Biochemist: How does a binder grip a stretch of β-strands where greasy side chains lie among threonines and arginines? It has to cover the hydrophobic parts without stranding polar groups. Our target is the secretion system C-terminal sorting domain-containing protein from Neolewinella marina, and the binder is a 75-residue miniprotein.

Target: MTLTSGYLTEGYQQPSILVIPIARPAPEAGIALTVSPNPTADQIVLRMQSEYTGQLHLRLSALDGRAVIRSRWDTGVDSHTLDLRRLSAATYLLGVFNEDQELLTTYRIIRIK

Starting binder: GPEDISEAELHRRLIAAAREFGRRIRARGEPISLEEFRREAEAFLSQPENRAVRERFGDYFPYVAALAEDIPFLR

This is the structural model for those sequences.
Amino acid sequence: MTLTSGYLTEGYQQPSILVIPIARPAPEAGIALTVSPNPTADQIVLRMQSEYTGQLHLRLSALDGRAVIRSRWDTGVDSHTLDLRRLSAATYLLGVFNEDQELLTTYRIIRIK
Amino acid sequence: GPEDISEAELHRRLIAAAREFGRRIRARGEPISLEEFRREAEAFLSQPENRAVRERFGDYFPYVAALAEDIPFLR
Repeated sequence: MTLTSGYLTEGYQQPSILVIPIARPAPEAGIALTVSPNPTADQIVLRMQSEYTGQLHLRLSALDGRAVIRSRWDTGVDSHTLDLRRLSAATYLLGVFNEDQELLTTYRIIRIK
Repeated sequence: GPEDISEAELHRRLIAAAREFGRRIRARGEPISLEEFRREAEAFLSQPENRAVRERFGDYFPYVAALAEDIPFLR
């Protein structure tokens, strides 16, 4: 028995009890951080501003796609710091991911000299 | 529409579109240059349902999609 609940969302179903409508509620929607200072000459500090709990994976990348920092933040700790001193002055993207490697949100980070 | 889409909703649309586009590129199974990726992103955002994302985030969008889906670029 194969359920095809893919992108057609026709319904859940089973096999077994396994109704898989769970995919429908996709929820880490409301995640918000503050990220400061931005612009920065040295570091940024992230603080949670929404009700998210759990681990986050952070990736900072250059605009050519190259990842330059990866870090992990247990949001039970109320702030998290990324040190950008070794990066050149440029604009970077910070991606904030859940444990399933899904991007939850992103911030433009301006590293100044 | 012409109403005021909230910044939060626009951001959710950005993330959803970036993930969809990135997944389409990844599904090709072949490397892509950054230049070609940017052209494909422009074409993707030309769809009417992506107008708000394109207007607000168009020059930023390819890099969000590359980040979202970990797109490896030819160097």

Structural biologist: Every structure and binding effect here is a prediction, and nothing is measured. Each round changes the best design so far.

Biochemist: We begin with F73→A. That binder loop residue rests against target D64 and G65.

Structural biologist: This is predicted to diminish binding sharply. Alanine finds no stable partner, the binder moves, and its R19 and L34 lose nonpolar contacts. The ring probably helps seat it.

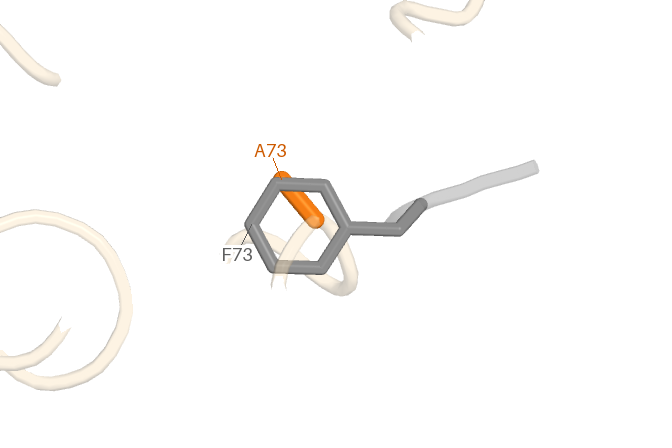
F73→A with the old binder overlaid and no target residue nearby; close-ups show old side chains gray, new ones orange and target residues blue. Here and below, any dashes link polar atoms that lie close in one sampled model; the text follows the consensus of the predictions, so the two can differ.

Biochemist: And F73→S, putting a hydroxyl where the ring meets D64 and G65?

Structural biologist: Again, a large predicted loss. Serine holds nothing steadily, and the binder slides, shedding the same contacts. Neither small residue seems able to replace the ring's bulk.

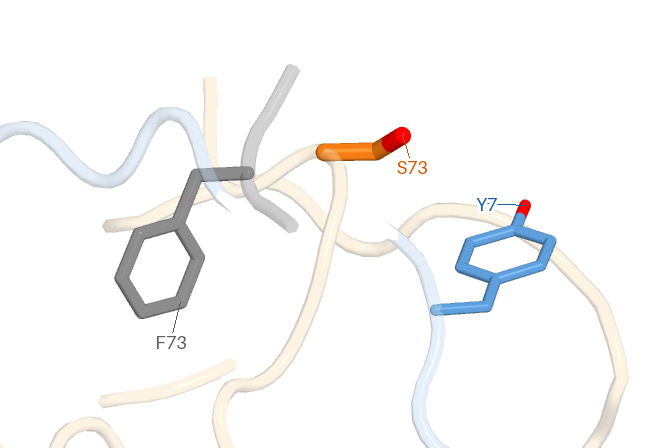
F73→S with the old binder overlaid, showing target Y7.

Biochemist: What about L34→D? This leucine in binder helix 2 lies against target D64.

Structural biologist: It is predicted to diminish binding. The aspartate makes no lasting contact and the binder repositions, perhaps because two carboxylates repel. The starting design stays.

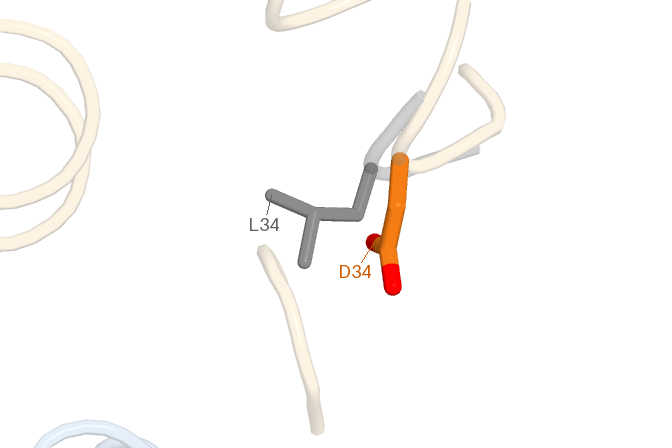
L34→D with the old binder overlaid and no target residue close enough to draw.

Biochemist: Next is Y63→E in helix 4, where the tyrosine touches the target's L63 and L93.

Structural biologist: That is predicted to boost binding, and we carry it forward. Glutamate keeps only the L63 contact, and the binder resettles. Its D59 forms a salt bridge with target R108, H11 meets target Y107, and R19 hydrogen-bonds to the target's L103 backbone. H11 gives up a hydrogen bond to target T105, and R19 its salt bridge to target E102. The new seating may explain the gain, although the D59 and H11 gains also appear with L34→D.

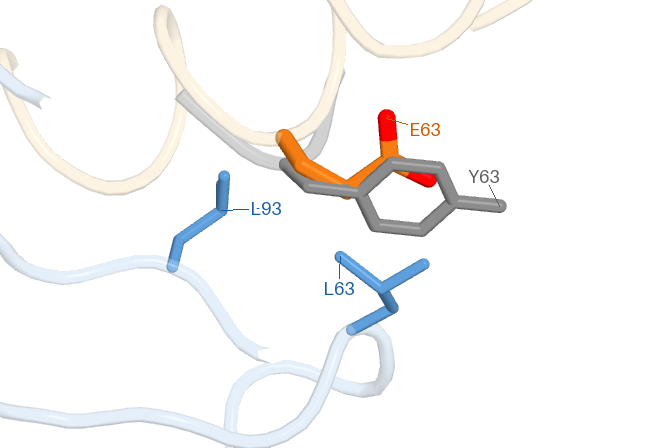
Y63→E beside target L63 and L93.

Biochemist: How does L14→M fare? That helix 1 leucine only grazes target T106.

Structural biologist: It is predicted to diminish binding greatly. Methionine makes fuller contact with T106, but binder H11 trades its hydrogen bond to the T106 backbone for one to T105, and binder A68 leaves target L103. The longer chain may displace its neighbours.

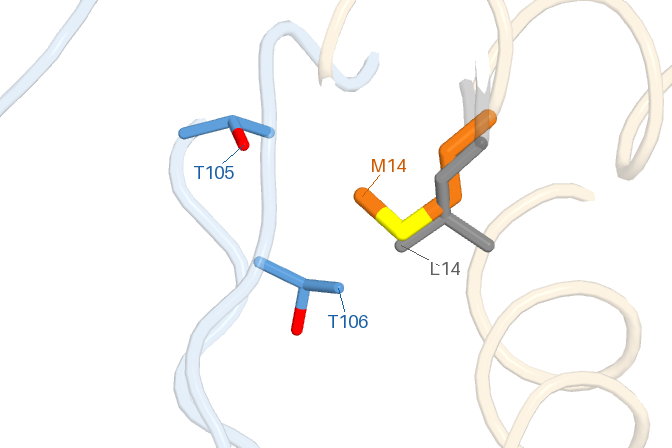
L14→M beside target T105 and T106.

Biochemist: Then R12→F, also in helix 1, where arginine brushes target E28 and A29.

Structural biologist: Predicted binding drops steeply. Phenylalanine merely skims target E28 and G30. Losing a positive charge near E28 could matter, but such faint contacts hardly explain the size of the drop.

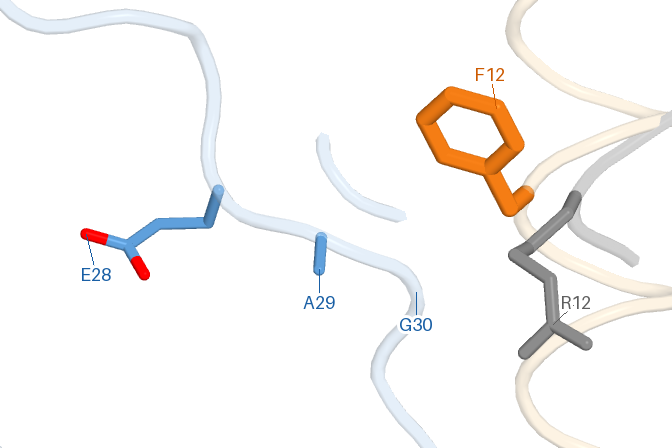
R12→F near target E28, A29 and G30.

Biochemist: What happens with V64→Y? The valine in helix 4 sits against target T106.

Structural biologist: The replacement is predicted to diminish binding severely. No reliable placement of the binder emerges, so new contacts are unknown. The ring may be too big for this spot.

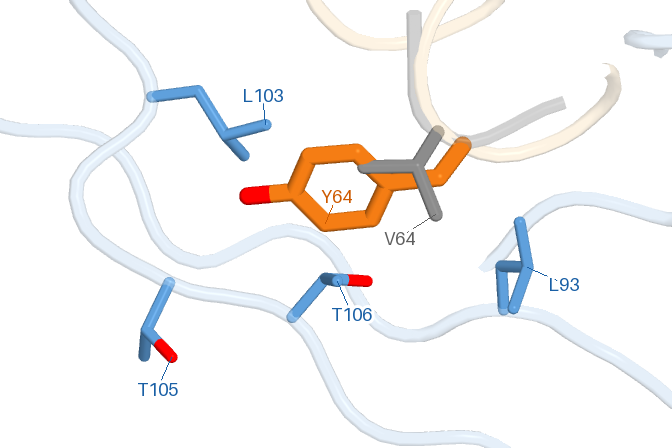
V64→Y overlaid on the earlier pose, with target L93, L103, T105 and T106.

Biochemist: And A68→S, one turn along, where alanine touches target L103?

Structural biologist: It is predicted to diminish binding. Serine still reaches L103, but binder L67 loses target L93. A hydroxyl is probably a poorer neighbour for leucine than a methyl.

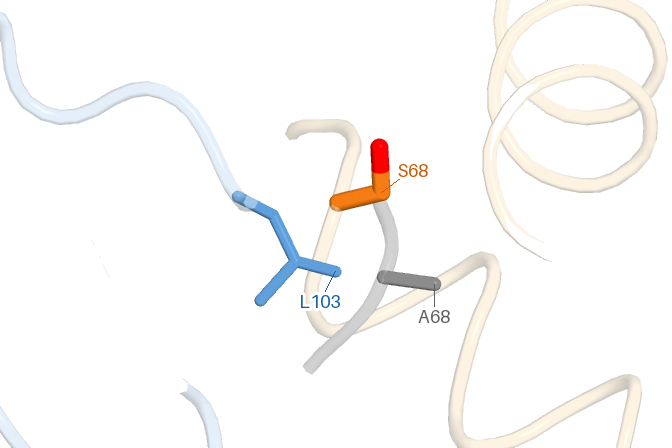
A68→S beside target L103.

Biochemist: Suppose the valine against target T106 takes a charge, V64→E?

Structural biologist: The predicted loss is large, and the binder's position becomes uncertain. Burying a carboxylate is costly. With the tyrosine result, this suggests a need for something compact and nonpolar.

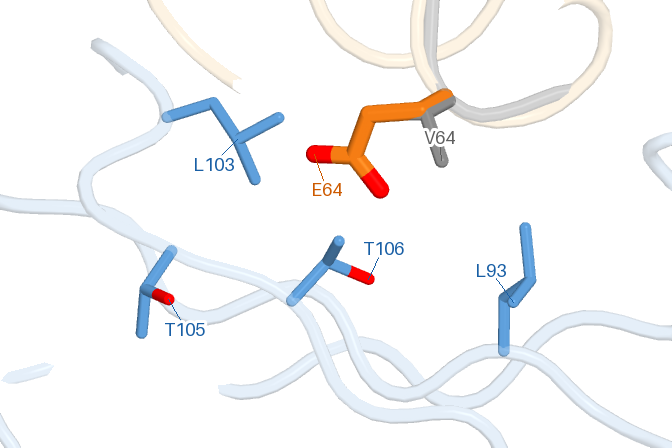
V64→E overlaid on the earlier pose, with target L93, L103, T105 and T106.

Biochemist: Now Y60→E. This binder loop tyrosine lies against target L93 and R108.

Structural biologist: That is predicted to diminish binding heavily, leaving no trustworthy arrangement. Glutamate could in principle pair with arginine, but it presumably cannot cover leucine as a ring does.

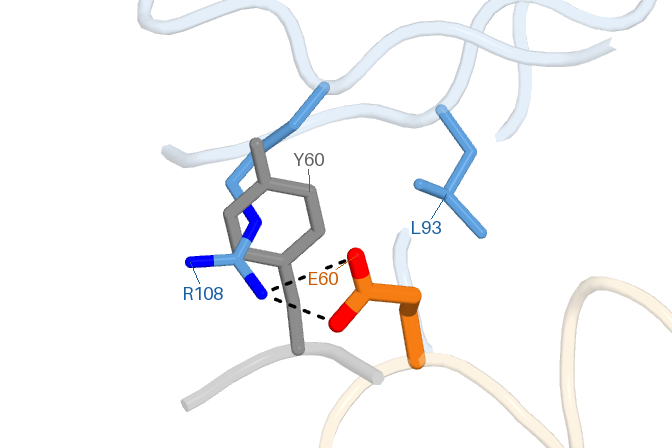
Y60→E with target L93 and R108.

Biochemist: What of L14→I, an isomer of the leucine that grazes target T106?

Structural biologist: Here the predicted fall is steep. Isoleucine also only grazes T106, while binder F57 and Y60 gain contacts and D59 loses its salt bridge to target R108. Since methionine also fares badly, leucine's shape may position the surrounding helices.

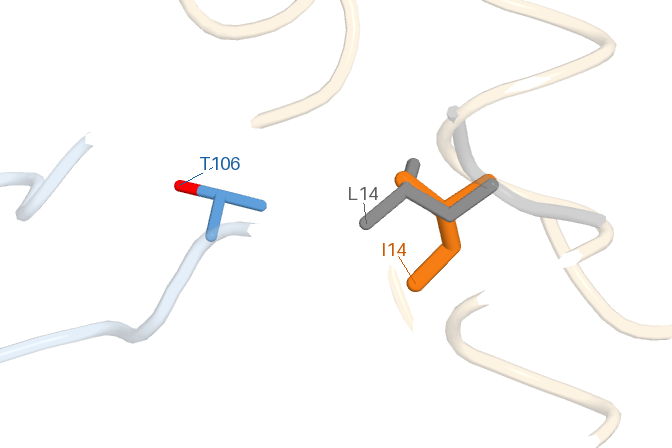
L14→I near target T106.

Biochemist: And Y60→W, enlarging the ring against target L93 and R108?

Structural biologist: It is predicted to diminish binding substantially. Tryptophan keeps both partners and adds target T106 and Y107, so the contacts don't explain it. Touching more need not mean fitting better.

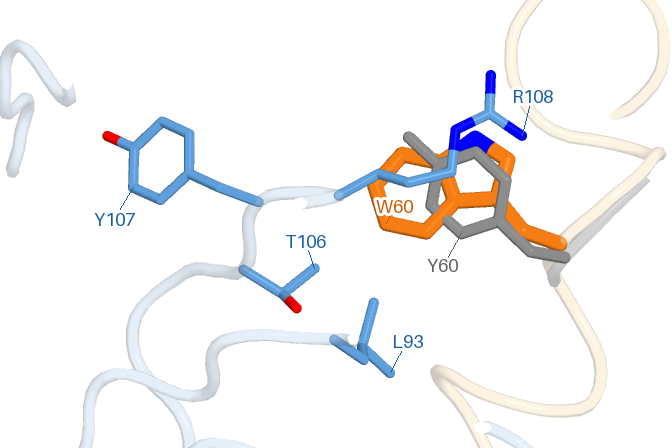
Y60→W with target L93, T106, Y107 and R108.

Biochemist: How about R12→Y, replacing the arginine that brushes target E28 and A29?

Structural biologist: Predicted binding weakens, though less than with phenylalanine. Tyrosine settles against target P27, while binder H11 loses its hydrogen bond to the T106 backbone. The new contact apparently fails to compensate.

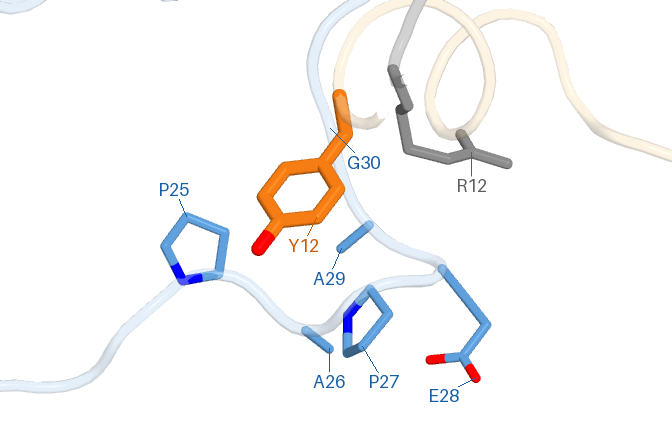
R12→Y with target P25 through G30.

Biochemist: And R12→W, at that same spot by E28 and A29?

Structural biologist: This too is predicted to diminish binding. Tryptophan meets target R24 and the binder moves. All three rings remove the positive charge, which may be their shared drawback.

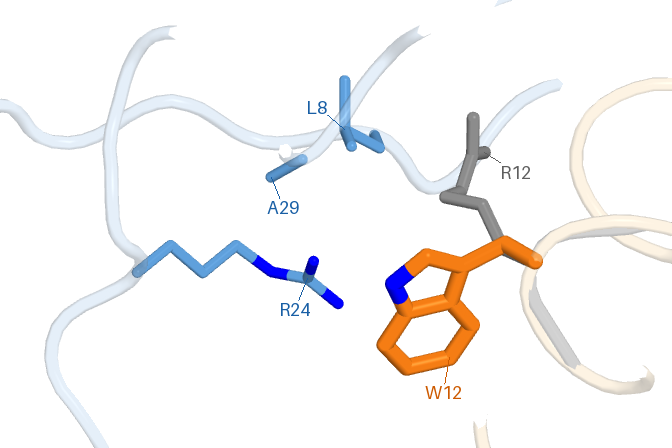
R12→W with the old binder overlaid, showing target L8, R24 and A29.

Biochemist: What does R19→K do? This helix 1 arginine hydrogen-bonds to the target's L103 backbone.

Structural biologist: It is predicted to boost binding, so it joins Y63→E in the best design so far. Lysine keeps both the charge and the hydrogen bond. Its smaller tip might fit more easily, but the unchanged contacts offer no explanation.

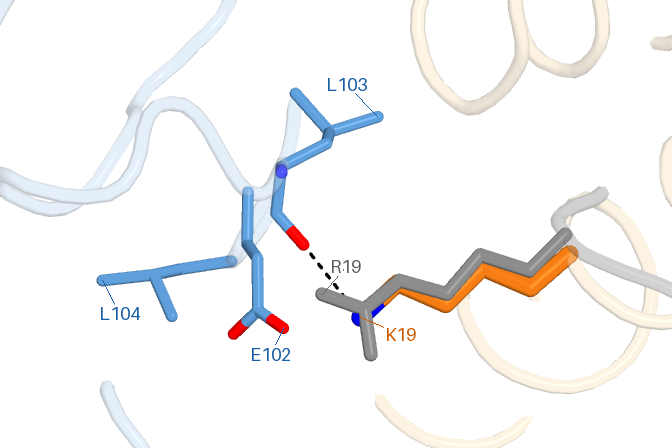
R19→K beside target E102, L103 and L104.

Biochemist: Then A68→V, enlarging the alanine against target L103?

Structural biologist: Expect it to diminish binding drastically, with no dependable placement of the binder. Valine may crowd the leucine. Taken with serine, it suggests this position is both tight and nonpolar.

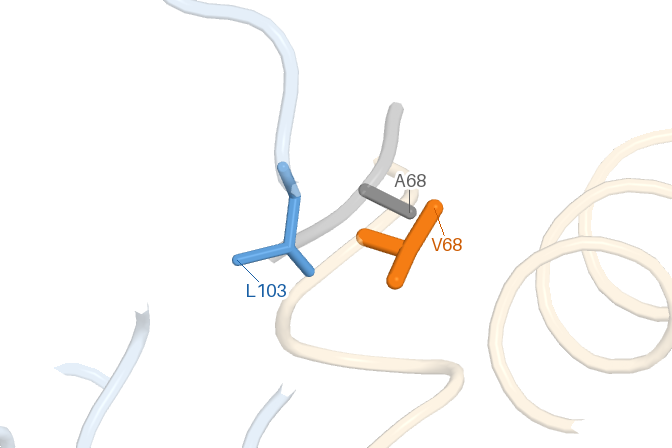
A68→V with target L103.

Biochemist: What about Y60→H, a smaller ring against target L93 and R108?

Structural biologist: It is predicted to diminish binding by a wide margin. Histidine hydrogen-bonds to R108 but leaves L93, and binder H11 loses its hold on target T106 and Y107. Across these replacements, tyrosine seems best matched in size and character.

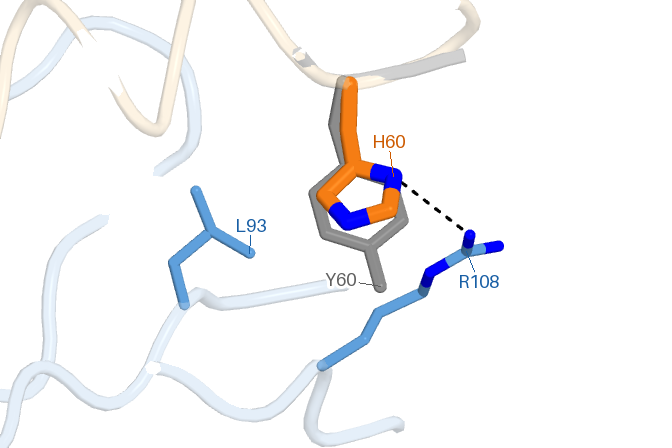
Y60→H with target L93 and R108.

Biochemist: And I15→H? That helix 1 isoleucine nestles against target L103, L104 and T105.

Structural biologist: The prediction is a large loss, with the binder's placement unresolved. A polar ring probably suits this largely greasy patch poorly.

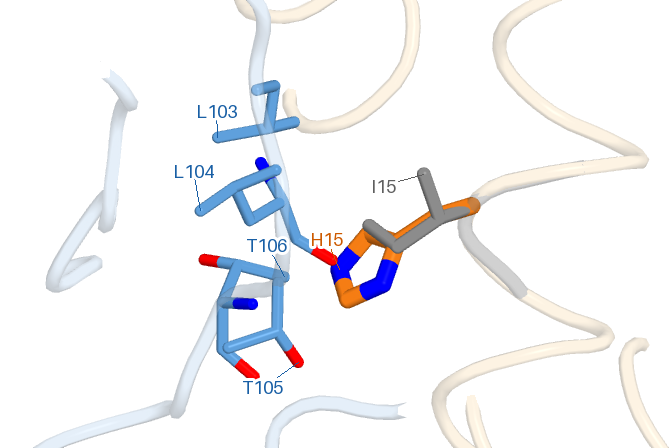
I15→H overlaid on the earlier pose, with target L103, L104, T105 and T106.

Biochemist: Which design comes out on top?

Structural biologist: The one with R19→K/Y63→E. It is predicted to bind better than the start, and its interface is modelled with confidence.

Final binder: GPEDISEAELHRRLIAAAKEFGRRIRARGEPISLEEFRREAEAFLSQPENRAVRERFGDYFPEVAALAEDIPFLR

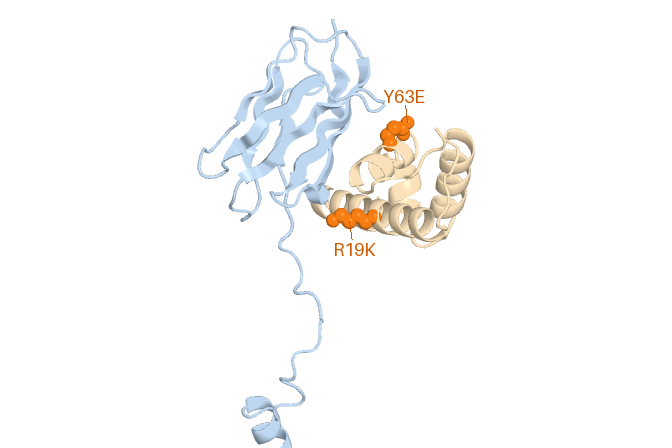
The final complex, with the target pale blue, the binder pale orange and the changed side chains as orange spheres.

Biochemist: So what does this target want from a binder?

Structural biologist: The predictions favor a snug nonpolar centre on its strands: binder I15 against target L103 through T105, compact V64 against T106, tiny A68 against L103, and L67 and Y60 against L93. Polar contacts surround it. Binder H11 and K19 hydrogen-bond to the target backbone at T106 and L103, while D59 pairs with target R108, which Y60 also touches. H11, D59 and L67 are never varied, so their roles rest on the structures alone.

The predictions also favor glutamate over tyrosine at binder position 63, and keeping R12 and L14 despite their faint contacts. F73 and L34 matter in the starting design, though neither is among the final contacts. They argue against extra bulk or polarity at binder positions 15, 64 and 68, aromatic rings at 12, and trading away Y60 just to gain contacts.